# Mutations at the interface of a minibinder and a thermonuclease family protein

The target is a bacterial thermonuclease family protein.

Target sequence: LTGDSWSADAVTYRLYGVQACLRGTSFTNGHGLKRDCGEASLAMLVALTRDLRPQCYNAVEVPQTRTIFVFCAAIPTTGAGAGSRIDLGTALIATGFAFASLKPDGQPVHPPYWVAQEIAAQSKAGLWAFADLPDPNAIILKT

Starting binder sequence: NISLEELKKLSDLSDKQWKEFIKYIKEFQKKNGSGSSAIFLIKLAKKFKLSPDVLIDFLKFFLDEDKIKF

Here is the predicted structure of the unmutated complex.
Amino acid sequence: LTGDSWSADAVTYRLYGVQACLRGTSFTNGHGLKRDCGEASLAMLVALTRDLRPQCYNAVEVPQTRTIFVFCAAIPTTGAGAGSRIDLGTALIATGFAFASLKPDGQPVHPPYWVAQEIAAQSKAGLWAFADLPDPNAIILKT
Amino acid sequence: NISLEELKKLSDLSDKQWKEFIKYIKEFQKKNGSGSSAIFLIKLAKKFKLSPDVLIDFLKFFLDEDKIKF
Repeated sequence: LTGDSWSADAVTYRLYGVQACLRGTSFTNGHGLKRDCGEASLAMLVALTRDLRPQCYNAVEVPQTRTIFVFCAAIPTTGAGAGSRIDLGTALIATGFAFASLKPDGQPVHPPYWVAQEIAAQSKAGLWAFADLPDPNAIILKT
Repeated sequence: NISLEELKKLSDLSDKQWKEFIKYIKEFQKKNGSGSSAIFLIKLAKKFKLSPDVLIDFLKFFLDEDKIKF
């Protein structure tokens, strides 16, 4: 569905504390072309999920909307990163393709993800390399 | 659907850099079987200083095993 969610068996799974870039917002690449920011986040989620095949566990269940918030992690057996535990949310945020979710008061939902985001932002990782990055937390909090 | 030649053009890599880039991918696939790891591609893009939006195009291209094999 998005760079922080997917569906299975009529249930929506969302990564707890992770906010993907919003579909319909854009950034401008080095050649002046606008690219959809939500699609960039989604592509990275799909790539990491296929690569890592993570196991997920429930953090929060919201039956009213058929939504389960999860943490997902893997220990890859092959490829780059083999043998090390990789948290999916951390990987997305640290590579600069997702953001740490904020509560309405502006505090992070999951503080370790906020730390990962600050490191990614300071190093201009991933989407942070683009000056007009459409920060989803700023957009969401305005409304 | 982007072709491999279009990816090369978007990457701004020289012919020499492109050949090295493809060589690393082929060596990874040989060692680890078919397909490319997303983590491997992220590291390789950093090594060759590819733009992050180009990395996304590469991820879409190389992780679609039905479209490309070397």

All structures and binding outcomes described here are computational estimates, and none has been measured.

## Helix 3 and the start of helix 4

With Gly35 to Thr, Ser37 to Thr and Ala38 to Ser in place, the binder is predicted to outbind the starting design. Ser38, on helix 3, keeps its backbone hydrogen bond to target Asp51 and adds side-chain bonds to Asp51 and the Ala47 backbone, while losing contact with Leu48. In the preceding loop, Thr37 now bonds to target Asp51 through its backbone, and Thr35 grazes the surface. The three contributions cannot be separated, and the variant becomes the parent for further mutations.

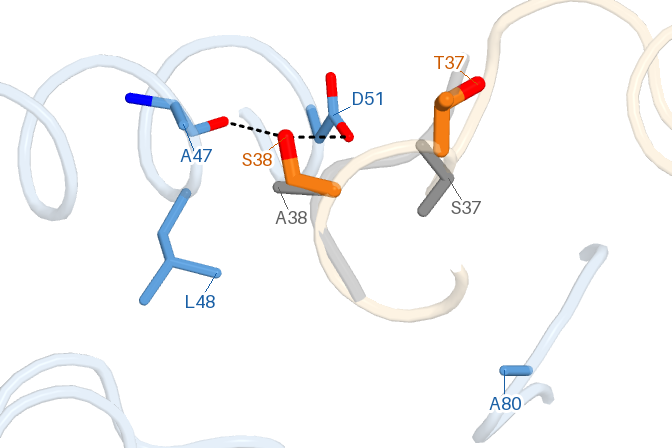
Ala38 to Ser and Ser37 to Thr, with old side chains in gray, new ones in orange, and target Ala47, Leu48, Asp51 and Ala80 in blue. Each close-up shows one of several predicted models, with close polar atoms joined by dashes; the text follows the consensus of the predictions, so the two can differ.

Should Pro52 to Ile be adopted, the target is expected to be held far more weakly. Pro52, on helix 4, rests against target Gly126, Ala129 and Phe130, whereas the Ile variant cannot be placed reliably on the target. The compact proline ring may both fit this site and help start the helix.

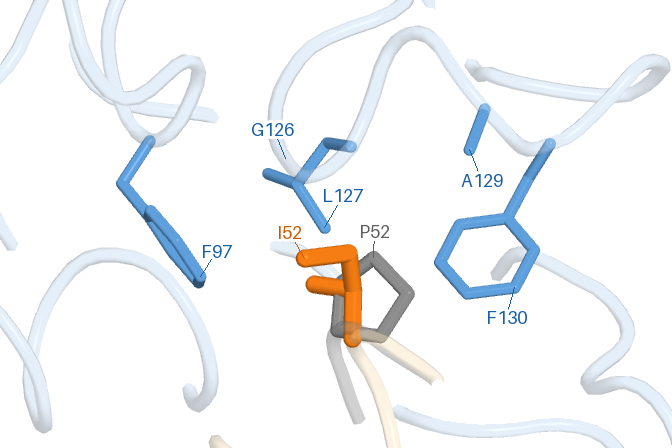
Pro52 to Ile beside target Phe97, Gly126, Ala129 and Phe130.

With Ser38 to Trp applied, predicted binding is greatly reduced. Ser38 lies close against target Ala47 and Asp51, and no dependable bound arrangement emerges with Trp. The indole ring is probably too large for the space.

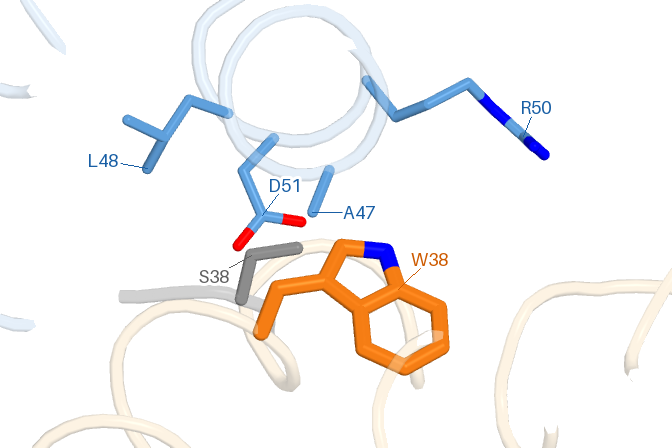
Ser38 to Trp beside target Ala47, Leu48, Arg50 and Asp51.

The Ser36 to Pro variant, modelled against the parent, is judged the better binder and replaces it. This loop position gives up a hydrogen bond to the backbone of target Thr78 for a glancing contact with Arg50. Nearby, binder Ser38 regains target Leu48 but loses its bond to the Ala47 backbone. These exchanges do not clearly explain the gain, which may come from a stiffer loop.

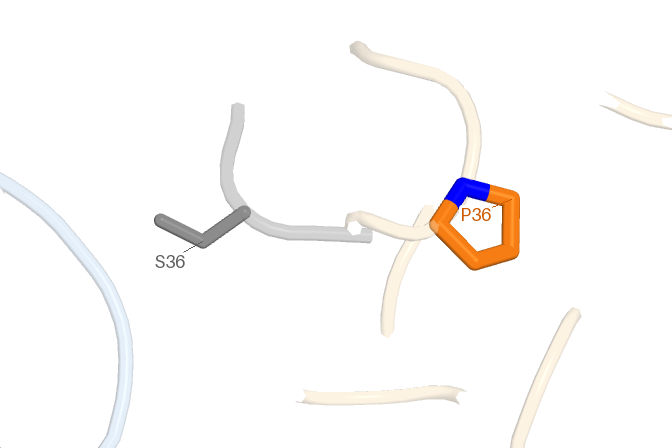
Ser36 to Pro, with the old binder superimposed on the new pose and no target residue near enough to draw.

Once Ser38 to Leu and Pro52 to Met are in the sequence, predicted affinity is far lower. Leu38 reaches target Met44 but loses Ala47 and the side-chain bond to Asp51, while Met52 trades target Ala129 for Phe97. Binder Ile42 and Leu55 lose their contacts with target Met44 and Phe97, respectively, suggesting that the larger side chains displace their neighbours. Either mutation could be responsible.

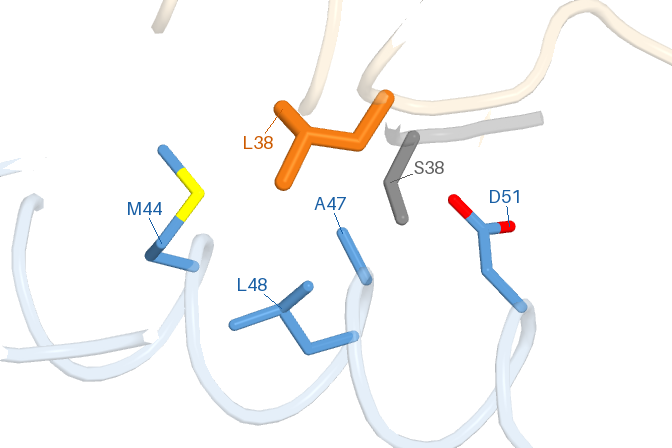
Ser38 to Leu among target Met44, Ala47, Leu48 and Asp51.

With Pro52 to Leu in place, the modelled binder falls far short of the parent. No credible complex forms to replace the proline's fit against target Gly126, Ala129 and Phe130. As with Ile, extra hydrophobic bulk seems a poor substitute for the ring.

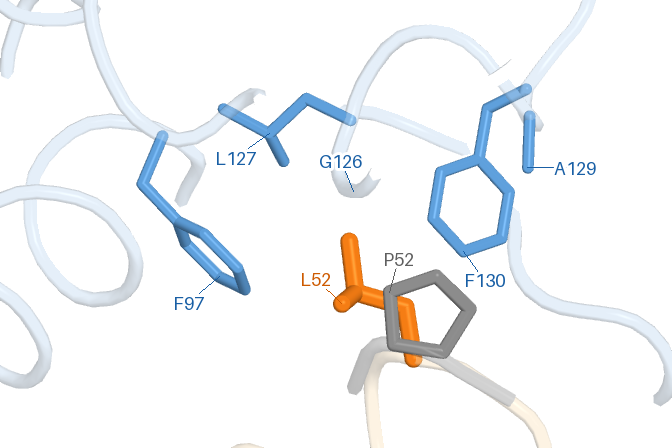
Pro52 to Leu near target Phe97, Gly126, Ala129 and Phe130.

## Contacts along the target helix

Should Leu10 to Ile, Leu55 to Gln and Leu63 to Asp be adopted, a far weaker hold on the target is predicted. On helix 4, Gln55 only brushes the target Phe97 ring that Leu55 lay against, and Asp63 gains a salt bridge to target Arg50 but leaves Ala47. Position 10 loses a marginal contact with target His31. The new charge pair apparently cannot repay the lost nonpolar packing, although no single mutation is isolated.

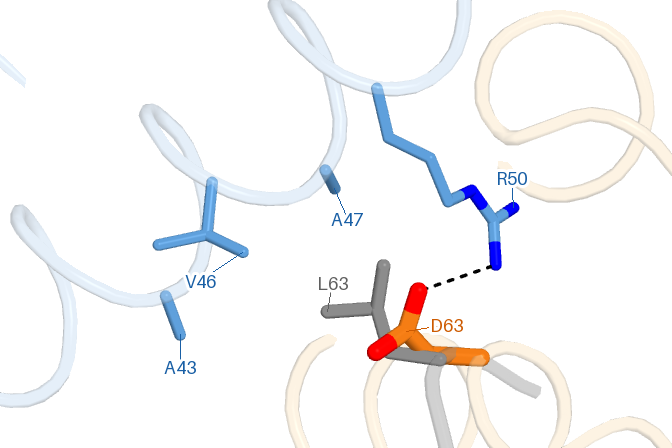
Leu63 to Asp facing target Ala43, Val46, Ala47 and Arg50.

With Asn32 to Gln and Ser38 to Ala applied, computed binding is enhanced, and both mutations are carried forward. Position 32, on helix 2, has no stable target contact in either form. Ala38 retains target Ala47, Leu48 and the backbone bond to Asp51, while binder Thr35 gains a hydrogen bond to target Arg50. The serine hydroxyl thus looks dispensable here, though neither mutation can take sole credit.

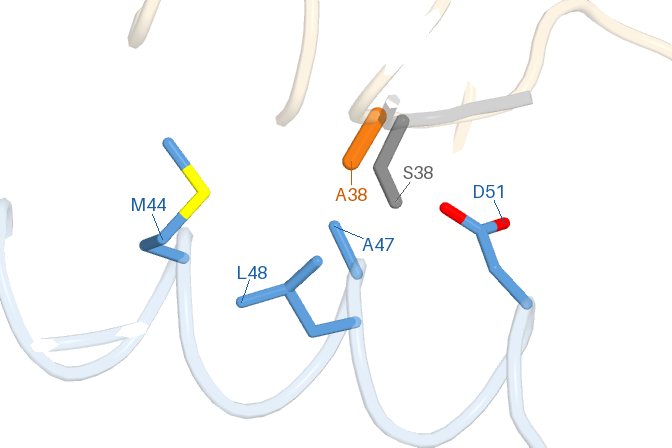
Ser38 to Ala among target Met44, Ala47, Leu48 and Asp51.

The variant with Ile2 to Lys and Ile39 to Met is compared with the parent, and its predicted binding is better, making it the new parent. On helix 3, Ile39 only skims target Leu48 and Asp51, whereas the longer, flexible Met settles onto Leu48. Lys2 brings a positive charge near target Arg35, which would ordinarily be unfavorable. The methionine packing is a plausible source of the gain, but it is not tested alone.

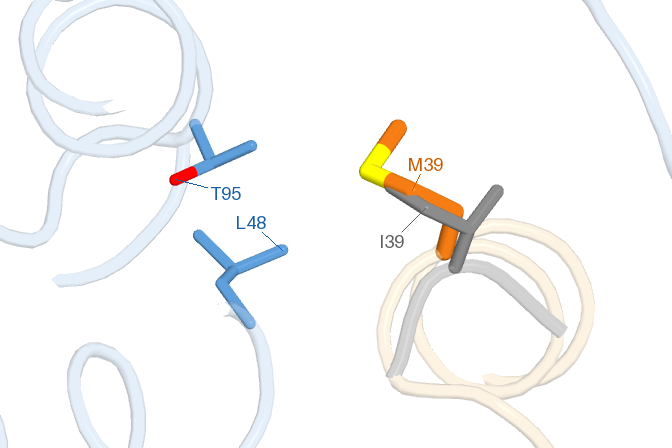
Ile39 to Met beside target Leu48 and Thr95.

## The polar patch around target Asn29, His31 and Arg35

Once Asp53 to Tyr and Lys60 to Arg are in helix 4, affinity is expected to be far lower. Asp53 forms a hydrogen bond with target Asn29 and a salt bridge with Arg35. Tyr reaches target Leu33 and bonds to Arg35 through its backbone, but loses both of those original interactions. Arg60 preserves the salt bridge to target Glu39 while losing Ala43. Removing the negative charge may be costly, though the two mutations are confounded.

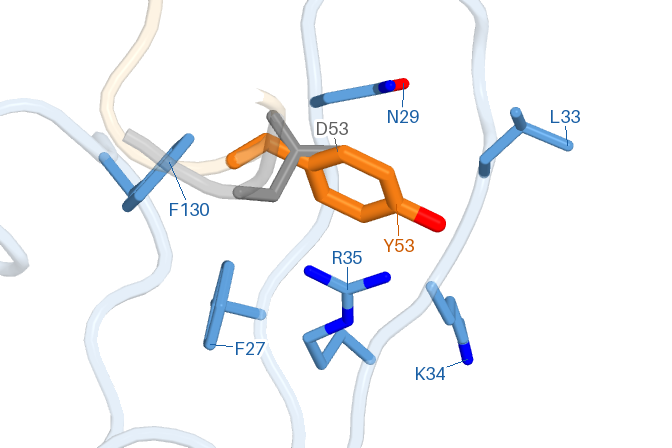
Asp53 to Tyr among target Phe27, Asn29, Leu33, Arg35 and Phe130.

With Asp12 to Gly in place, the binder is predicted to underperform the parent. This loop residue loses its hydrogen bond to target His31, and Gly offers no contact in return. Added backbone flexibility may also contribute.

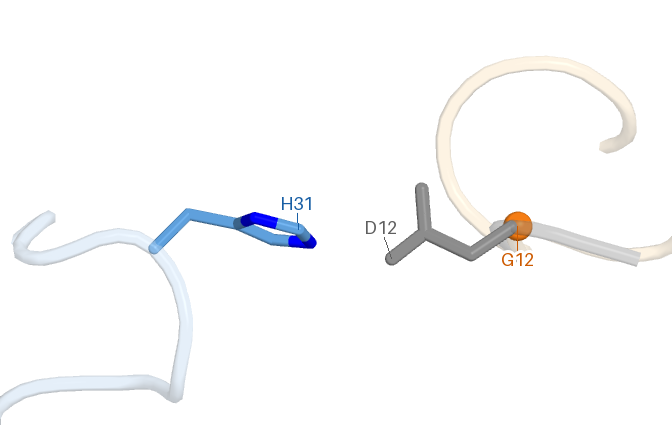
Asp12 to Gly beside target His31.

## The nonpolar face and the binder's tail

Should Gly33 to Asn, Ile42 to Val and Lys47 to Glu be adopted, the target is expected to be held more weakly. Binder positions 33 and 47 make no lasting target contact before or after. Ile42, on helix 3, spans target Met44 and Thr95, but the shorter Val reaches only Thr95. That gap could explain the decline, although indirect effects of the other mutations remain possible.

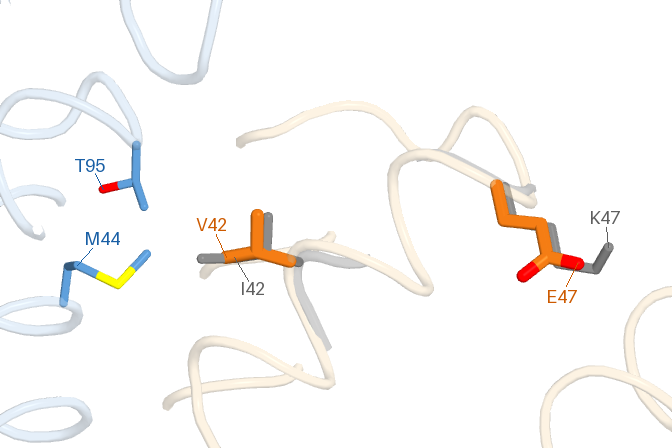
Ile42 to Val and Lys47 to Glu, shown with target Met44 and Thr95.

With Leu63 to Glu applied, modelled binding is sharply reduced. Leu63 covers target Val46, Ala47 and Arg50, whereas Glu makes only faint contact and forms no salt bridge. Binder Asp66 and Ile68 also lose their hold on target Arg50. Together with the earlier Asp variant, this suggests that the site needs a nonpolar side chain despite the nearby positive charge.

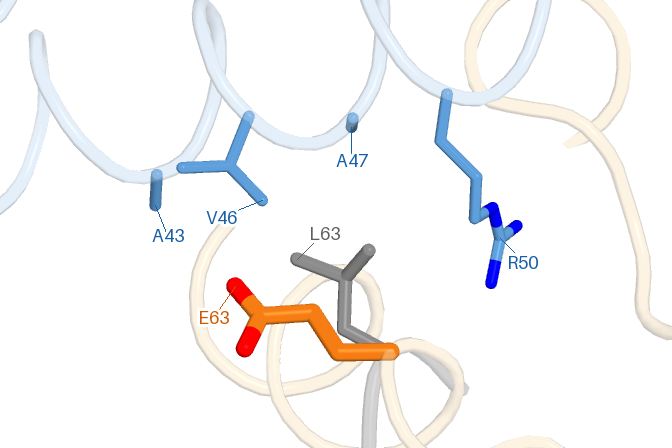
Leu63 to Glu facing target Ala43, Val46, Ala47 and Arg50.

The Lys67 to Gly variant is assessed against the parent, and its predicted binding is about equivalent. Neither residue engages the target steadily from this position in the tail, consistent with the neutral result. The parent keeps Lys67.

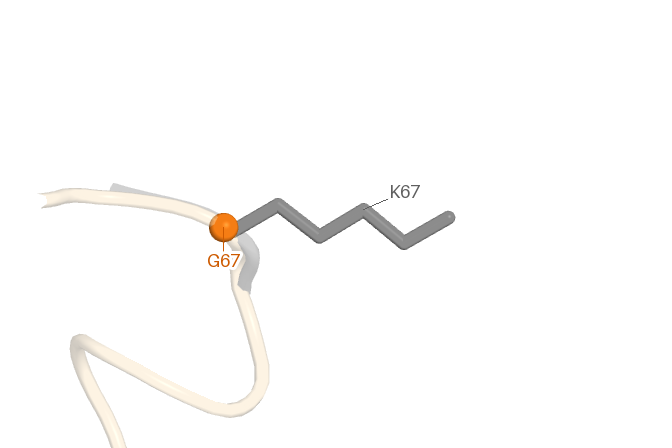
Lys67 to Gly, with no target residue close enough to show.

Once Ile42 to Val and Phe70 to Val are in the sequence, computed affinity is lower. Val42 again misses target Met44. The terminal Phe70 lies across target Leu42, Ala43 and Val46, a patch that Val70 leaves uncovered, and binder Asp66 and Ile68 release target Arg50. Both shortened side chains plausibly cost packing, in unknown proportions.

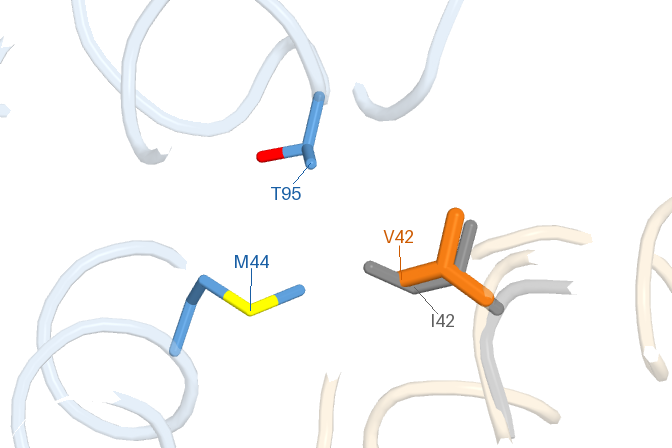
Ile42 to Val beside target Met44 and Thr95.

## Helix 4 opposite target Arg35 and Phe97

With Asp53 to Asn, Leu55 to Ile and Phe70 to Tyr in place, the binder is predicted to trail the parent by a wide margin. Asn53 hydrogen-bonds to target Arg35 but cannot form the salt bridge. Ile55 loses target Phe97, perhaps because it branches closer to the backbone, and the more polar Tyr70 leaves the nonpolar patch that Phe occupied. Any of these losses could contribute.

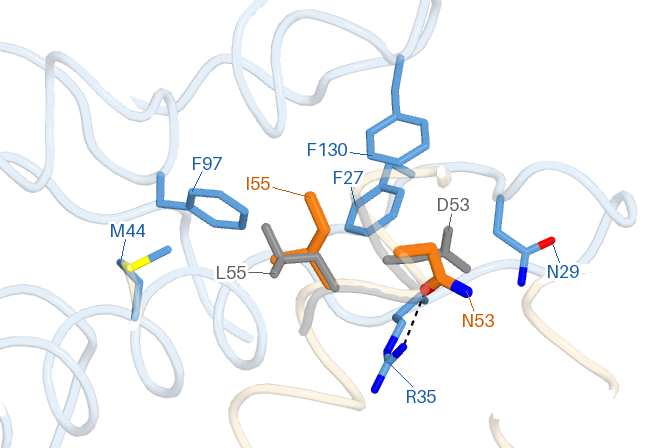
Asp53 to Asn and Leu55 to Ile, shown with target Asn29, Arg35, Met44 and Phe97.

Should Asp53 to Asn be adopted alone, the predicted hold on the target is again far weaker. Asn is nearly the size of Asp and forms hydrogen bonds with target Arg35, yet it loses the salt bridge, the bond to Asn29 and the contacts with Phe27 and Phe130. Since Tyr is also uncharged, the simplest inference is that position 53 depends on its carboxylate.

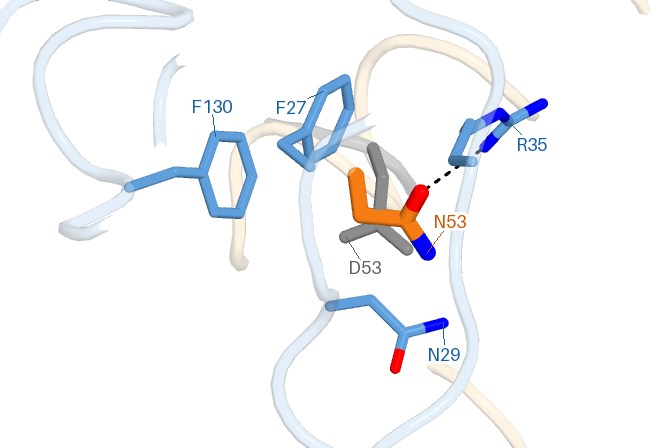
Asp53 to Asn among target Phe27, Asn29, Arg35 and Phe130.

## The complete interface

The best design is the parent established by Ile2 to Lys and Ile39 to Met, and it is predicted to bind far better than the start, with a confidently modelled interface. It also carries Asn32 to Gln, Gly35 to Thr, Ser36 to Pro and Ser37 to Thr, while position 38 has returned to Ala.

Final binder sequence: NKSLEELKKLSDLSDKQWKEFIKYIKEFQKKQGSTPTAMFLIKLAKKFKLSPDVLIDFLKFFLDEDKIKF

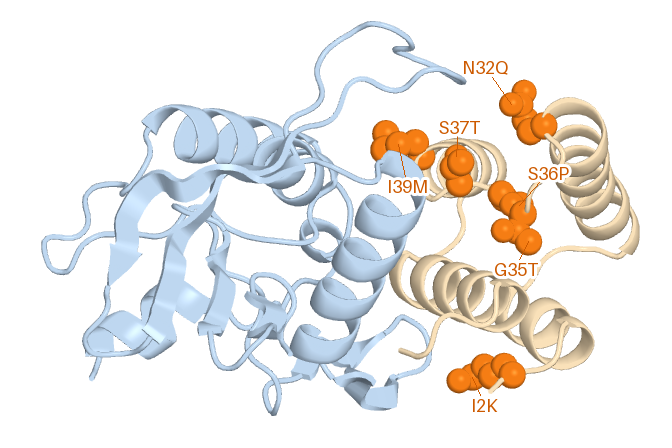
The final complex, with the target in pale blue, the binder in pale orange and side chains that differ from the start as orange spheres.

The predictions favor a binder that covers the target's nonpolar surface with closely fitted side chains. On the binder, Met39 meets target Leu48, Ile42 meets Met44, Leu55 meets Phe97, and Leu63 and Phe70 lie along the target helix. Binder Ile56 and Leu59 complete this face, although neither is varied. The favored polar anchors are binder Asp53, against target Asn29 and Arg35, and binder Asp12, against target His31. The predictions also prefer a small residue at binder position 38 and proline at positions 36 and 52.

They disfavor bulk at binder position 38, larger hydrophobic residues at 52, a neutral residue at 53, an acid at 63 and glycine at 12. Shortening Ile42 or replacing Leu55 or Phe70 also looks unfavorable, though that evidence comes only from combined mutations.